# A minibinder against a bacterial GatB/YqeY family protein

Target, a GatB/YqeY family protein: MSLKQQLKDDLKVAMREKNIVKRDSIRAINTMIKQIEVDERKDLNDADVIKLIQKGIKQREESIAQYKEAGRDELVEKEQGQIDVFNEYMPKQLNDEELEAGLKEIIAAVNAQSMKDIGKVMGQASKKFAGVADGKRINEMTKKILG

Starting binder: DAERRYRRVAERQAAAIERYSPEAAAVFRALAERQRRIAARRGISPRESMRRLGELLLSVLELYPDELSGLFQ

Predicted structure:
Amino acid sequence: MSLKQQLKDDLKVAMREKNIVKRDSIRAINTMIKQIEVDERKDLNDADVIKLIQKGIKQREESIAQYKEAGRDELVEKEQGQIDVFNEYMPKQLNDEELEAGLKEIIAAVNAQSMKDIGKVMGQASKKFAGVADGKRINEMTKKILG
Amino acid sequence: DAERRYRRVAERQAAAIERYSPEAAAVFRALAERQRRIAARRGISPRESMRRLGELLLSVLELYPDELSGLFQ
């Protein structure tokens, strides 16, 4: 069953159960999907949907930072609630040991020897770890290994 | 002109939605305005733009089925 179909089914369940946070969070995801499908005239696959959910998480994390600075705790809680639902649809995230091992494989494969080579590593790592580790985390670990 | 007609149709649809759900209307307005900007930037024909507006309306009905059930009586 595709992630789009799971989101459609879960929306119906959230509405039936009157789970307002989950309903609103799934609607936000489905709105992002439909916007792209109409704009690009394409049918998004699971990888596409995961990228959109990741983008939604990042945007909400940025909003949380601003709301914390402004002392708007009620908005922080609202945004965090949506992030928690979004995370239910993300694949399992790599832990630090798994990410480090995967990065070392890439570094060996492209024969990277120093920070001069970080661009080659990041190009492959961003593709390989899409959805399972965010780019900032990948960059920081890569610098730790090459540095 | 075609852009003025698009905006007029979109607002009429948004107003109809708003009677049932202000939230759904806000979503529809945002989607319609984004689609309008993309159509202008990419040179999408007026007929295709209006077709896409219709697709956005159907999408909002699917997103808010309980709230908007009365809209298509």

Nothing here was measured; the structures and the effects on binding were all computed.

## Around target Arg41 and Thr31

Step 1 combined R52N, E55R and Y64L, and the predicted verdict on binding was strongly unfavorable. In the starting design, binder Arg52 had rested against target Val38 and Arg41, binder Glu55 had formed a salt bridge with that Arg41, and binder Tyr64 had leaned on target Arg27. The variant could not be placed reliably. Reversing the charge facing Arg41 was a plausible culprit, though not an isolated one.

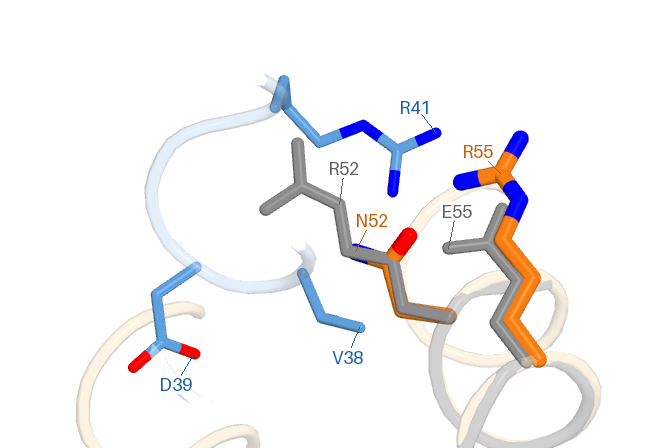
R52N and E55R laid onto the earlier pose near target Val38, Asp39 and Arg41, with old side chains gray, new ones orange and target residues blue. Throughout, dashed lines are the polar contacts of just the one model drawn; the description keeps to bonds found in a majority of the models.

Step 2, with E23Y, L31V and L63Y, was worth a look because it impaired predicted binding. Binder Glu23 had sat near the like-charged target Asp24, while binder Leu31 and Leu63 had both touched target Thr31. Again no trustworthy pose emerged. Perhaps tyrosine was too bulky for position 63.

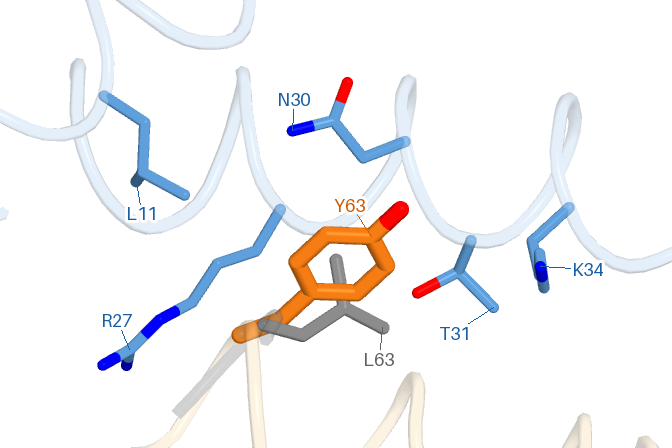
L63Y beside target Arg27, Asn30 and Thr31.

In step 3, modelled binding for the E23K, L31I and E48T variant seemed weaker than for the incumbent, still our starting design. Binder Lys23 found no lasting partner, Ile31 lay against target Lys34 and Gln35, and binder position 48 lost its salt bridge to target Arg41. That loss may have outweighed any relief from repulsion at position 23, although packing around target Val38 also shifted.

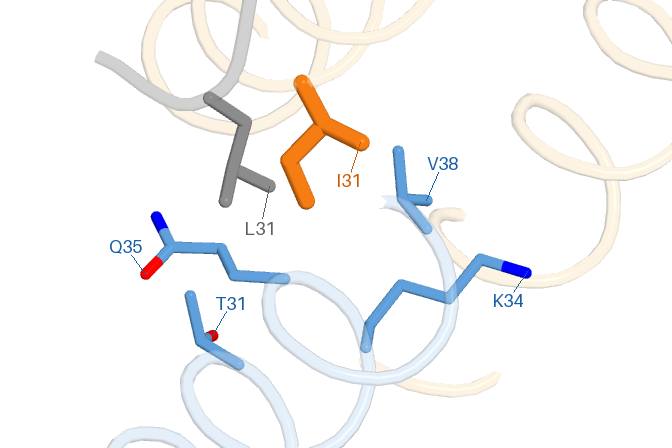
L31I among target Thr31, Lys34, Gln35 and Val38.

## Along the binder's third helix

Following R51V in step 4, the binder was predicted to hold the target more tightly, and it became the incumbent. Neither side chain at this third-helix position made steady contact with the target. Binder Glu62 gained a salt bridge to target Lys8, so the benefit was presumably indirect.

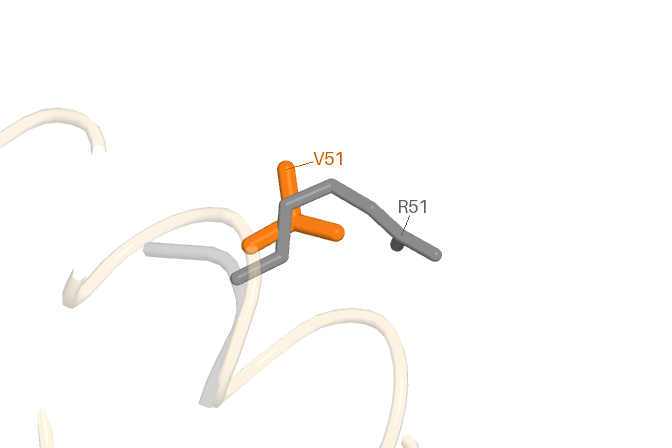
R51V, with no target residue near enough to draw.

Step 5 brought P65A, which was expected to strengthen the complex and was kept. Binder Pro65 had rested on target Met15, which alanine only grazed. Next door, binder Asp66 gained salt bridges to target Arg23 and Arg27, and binder Glu67 gained one to Arg23, while a bridge from binder Glu62 to target Lys34 disappeared. Removing the rigid proline may have let the acidic pair settle against the arginines.

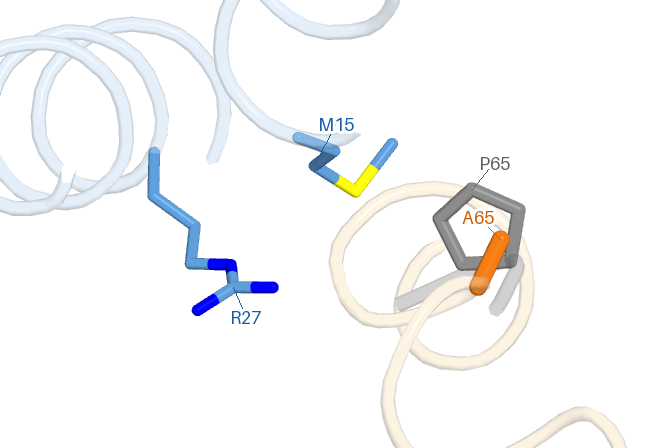
P65A near target Met15 and Arg27.

Compared with the incumbent, the step 6 binder carrying L31Q, L63N and E67D showed a gain in computed affinity, and all three were carried forward. Binder Leu63 had packed against target Asn30 and Thr31; asparagine hydrogen-bonded to both, and to the backbone of target Arg27. Binder Gln31 only brushed the surface its leucine had covered, and Asp67 kept both arginine bridges. The new hydrogen bonds offered the likeliest explanation, but L63N was never tested alone.

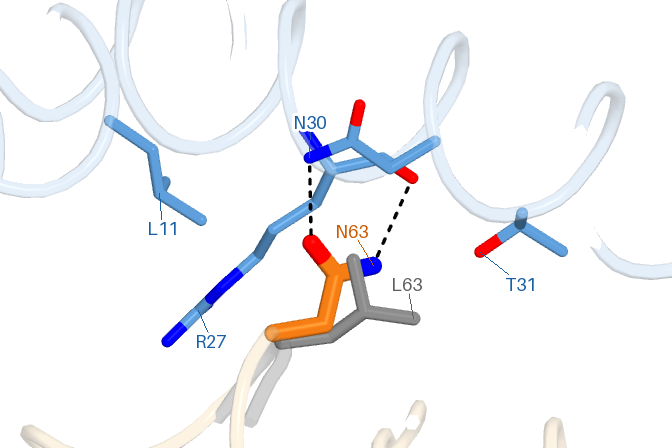
L63N with target Leu11, Arg27, Asn30 and Thr31.

## The second helix and target Asp39

For step 7, with R34Y, E55K and Y64M, the modelled verdict was heavily unfavorable, with no dependable pose. The substitutions removed the binder's charged partners for target Asp39 and Arg41, along with the ring against target Arg27. As in step 1, a positive charge at binder position 55 may have repelled Arg41.

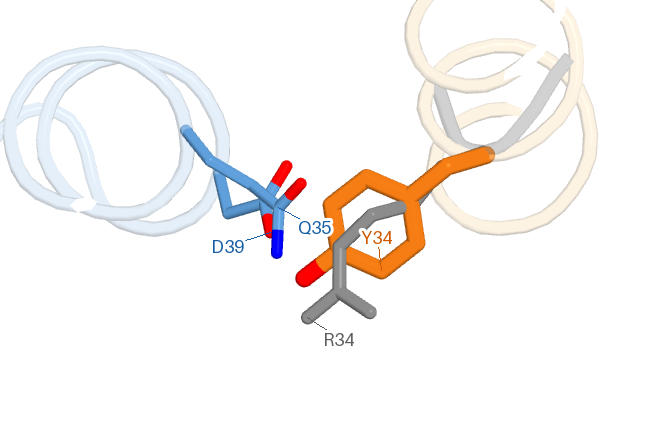
R34Y laid onto the earlier pose beside target Gln35 and Asp39.

Step 8, R42V, deserved attention because this single substitution severely impaired predicted binding. Binder Arg42 had donated a hydrogen bond to the backbone of target Asp39, which valine's short hydrocarbon side chain could not do. That bond may have anchored the second helix, though the variant gave no reliable pose to inspect.

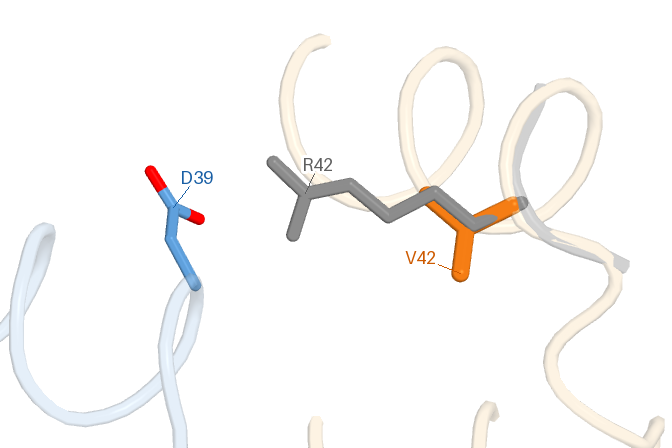
R42V laid onto the earlier pose next to target Asp39.

In step 9, computed binding for A2R, Q35A and S69D seemed about level with the incumbent, which stayed. Binder positions 2 and 69 had no steady target contact before or after, and binder Gln35 had only skimmed target Val38 and Asp39. There was apparently little to lose.

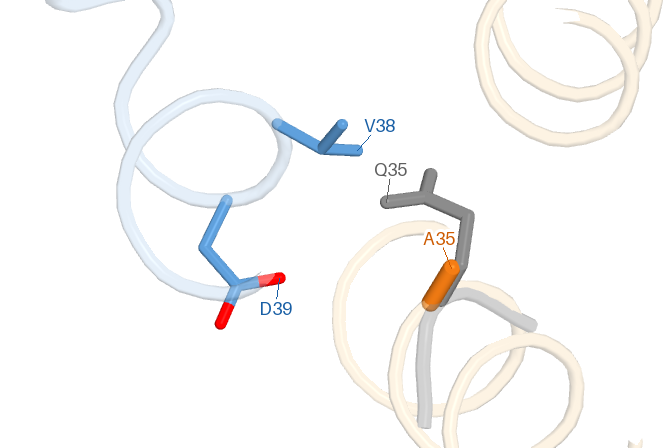
Q35A near target Val38 and Asp39.

## From target Lys8 to Gln35

Following Q31S, Y64D and D66N in step 10, the binder was predicted to bind far less tightly. Binder Ser31 hydrogen-bonded to target Gln35, and binder Asp64 bridged to target Arg27 where tyrosine had packed. But position 66 let go of target Met15, Arg23 and Arg27, and binder Asp67 also lost Arg23. The new contacts probably could not repay that damage.

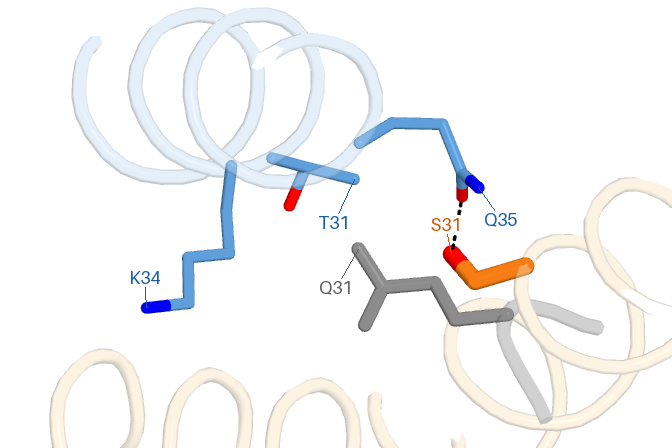
Q31S with target Thr31, Lys34 and Gln35.

Step 11 introduced E62F, which was expected to leave the complex about as stable, and was not kept. Where glutamate had made only glancing contact, the ring lay against target Lys8, Leu11 and Lys12. Meanwhile binder Asn63 lost its hydrogen bonds to target Thr31 and the Arg27 backbone, so gains and losses may have cancelled.

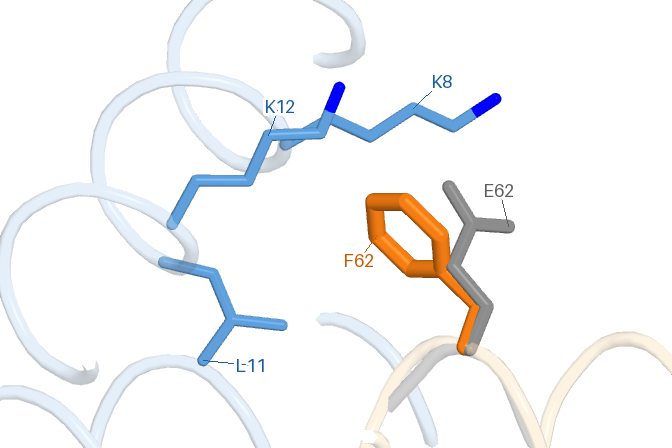
E62F beside target Lys8, Leu11 and Lys12.

Against the incumbent, the step 12 binder carrying S59F, N63D and Y64F showed a loss of predicted affinity. Binder Phe59 touched more of the target than serine had, and Phe64 still rested on target Arg27. Binder Asp63, however, lacked the hydrogen bonds to target Thr31 and the Arg27 backbone. Asparagine's amide, a donor that aspartate lacks, may have mattered.

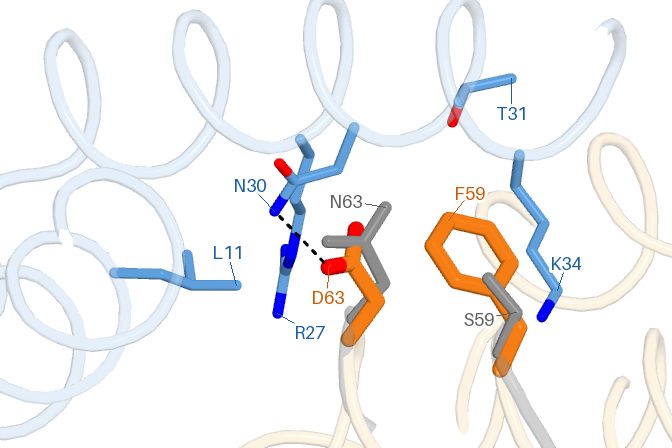
N63D and S59F among target Arg27, Asn30, Thr31 and Lys34.

## From target Asn30 to Arg41

Step 13 took R52N alone, and the predicted verdict was neutral, so the incumbent stayed. Asparagine still touched target Val38, but gave up arginine's hydrogen bond to that backbone and its like-charge contact with target Arg41, perhaps an even trade. This pointed suspicion for step 1 toward E55R or Y64L, although the background had since changed.

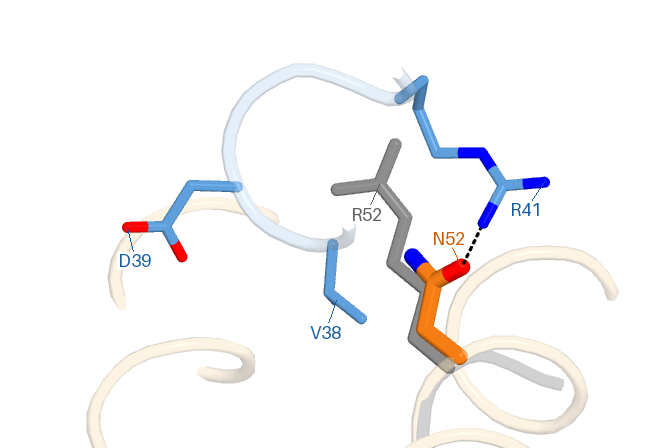
R52N near target Val38, Asp39 and Arg41.

Step 14, S59F, merited a look because it hardly moved modelled binding, and it was not adopted. Binder Ser59 had touched target Lys34; the ring also reached Asn30 and Thr31, but binder Arg52 and Leu56 lost contacts around target Val38. That made N63D or Y64F the likelier problem in step 12.

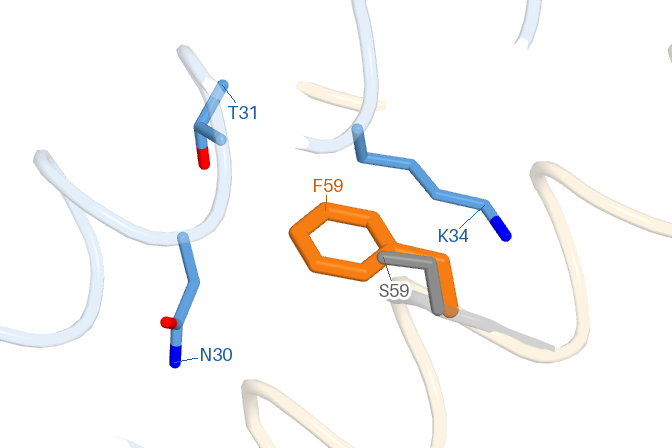
S59F beside target Asn30, Thr31 and Lys34.

In step 15, predicted binding for R34S seemed level with the incumbent, which again stayed. Binder Arg34 had lain against target Gln35 and formed a salt bridge with target Asp39. Serine hydrogen-bonded to Asp39 instead, which apparently sufficed.

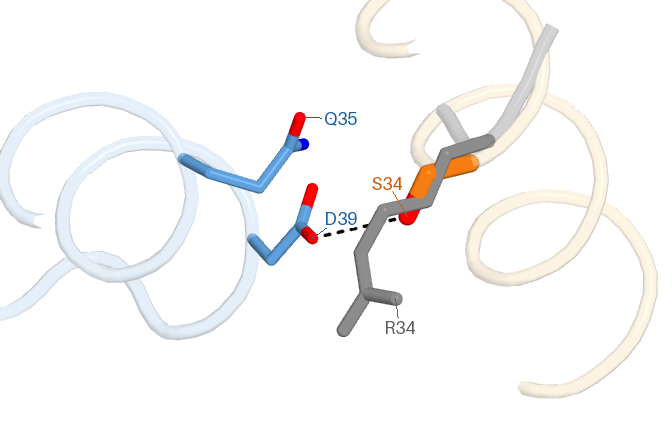
R34S with target Gln35 and Asp39.

Following R34G, R52A and N63Q in step 16, the binder was expected to bind much less tightly. Binder Gly34 lost touch with the target, and Ala52 scarcely reached target Val38. Binder Gln63 reached target Leu11 and still bonded to Asn30, but no longer to Thr31. Binder Arg42 and Asp67 also lost their links to target Asp39 and Arg23, respectively. Glycine may have loosened the second helix, but no single substitution could be blamed.

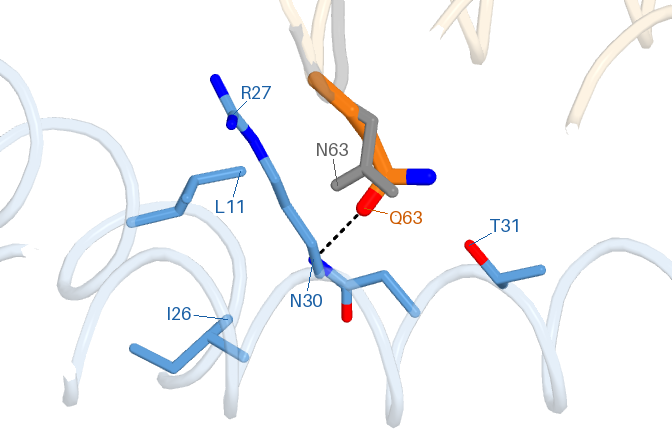
N63Q among target Leu11, Arg27, Asn30 and Thr31.

## The whole interface

The best design came from step 6. It carried L31Q, R51V, L63N, P65A and E67D, and its predicted binding was far better than at the start.

Final binder: DAERRYRRVAERQAAAIERYSPEAAAVFRAQAERQRRIAARRGISPRESMVRLGELLLSVLENYADDLSGLFQ

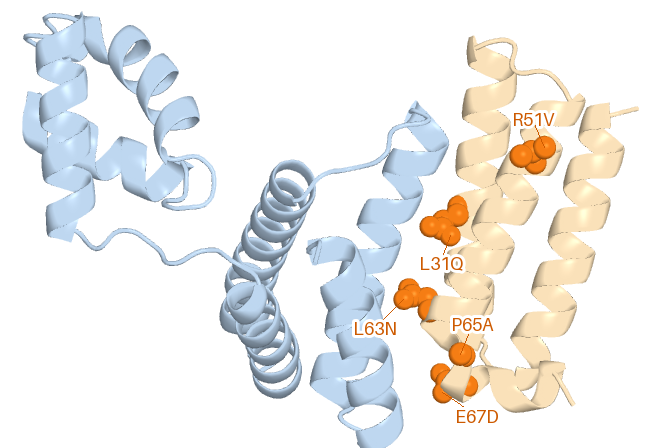
The final complex, with the target pale blue, the binder pale orange and side chains that differ from the start as orange spheres.

So what did this target want? At one end, the predictions favored acidic residues at binder positions 66 and 67, facing target Arg23 and Arg27, with alanine rather than proline at 65. They also appeared to favor asparagine at 63, bonding to target Arg27, Asn30 and Thr31. At the other end, they favored binder Arg42 reaching the backbone of target Asp39, and probably acids at 48 and 55 facing target Arg41. Valine was preferred to arginine at binder position 51, despite making no steady contact.

The predictions tolerated serine at binder position 34 and asparagine at 52, while phenylalanine at 59 or 62 bought nothing. They argued against valine at 42 and, from combined substitutions only, against a positive charge at 55, losing the acid at 66, or replacing Asn63 or Tyr64.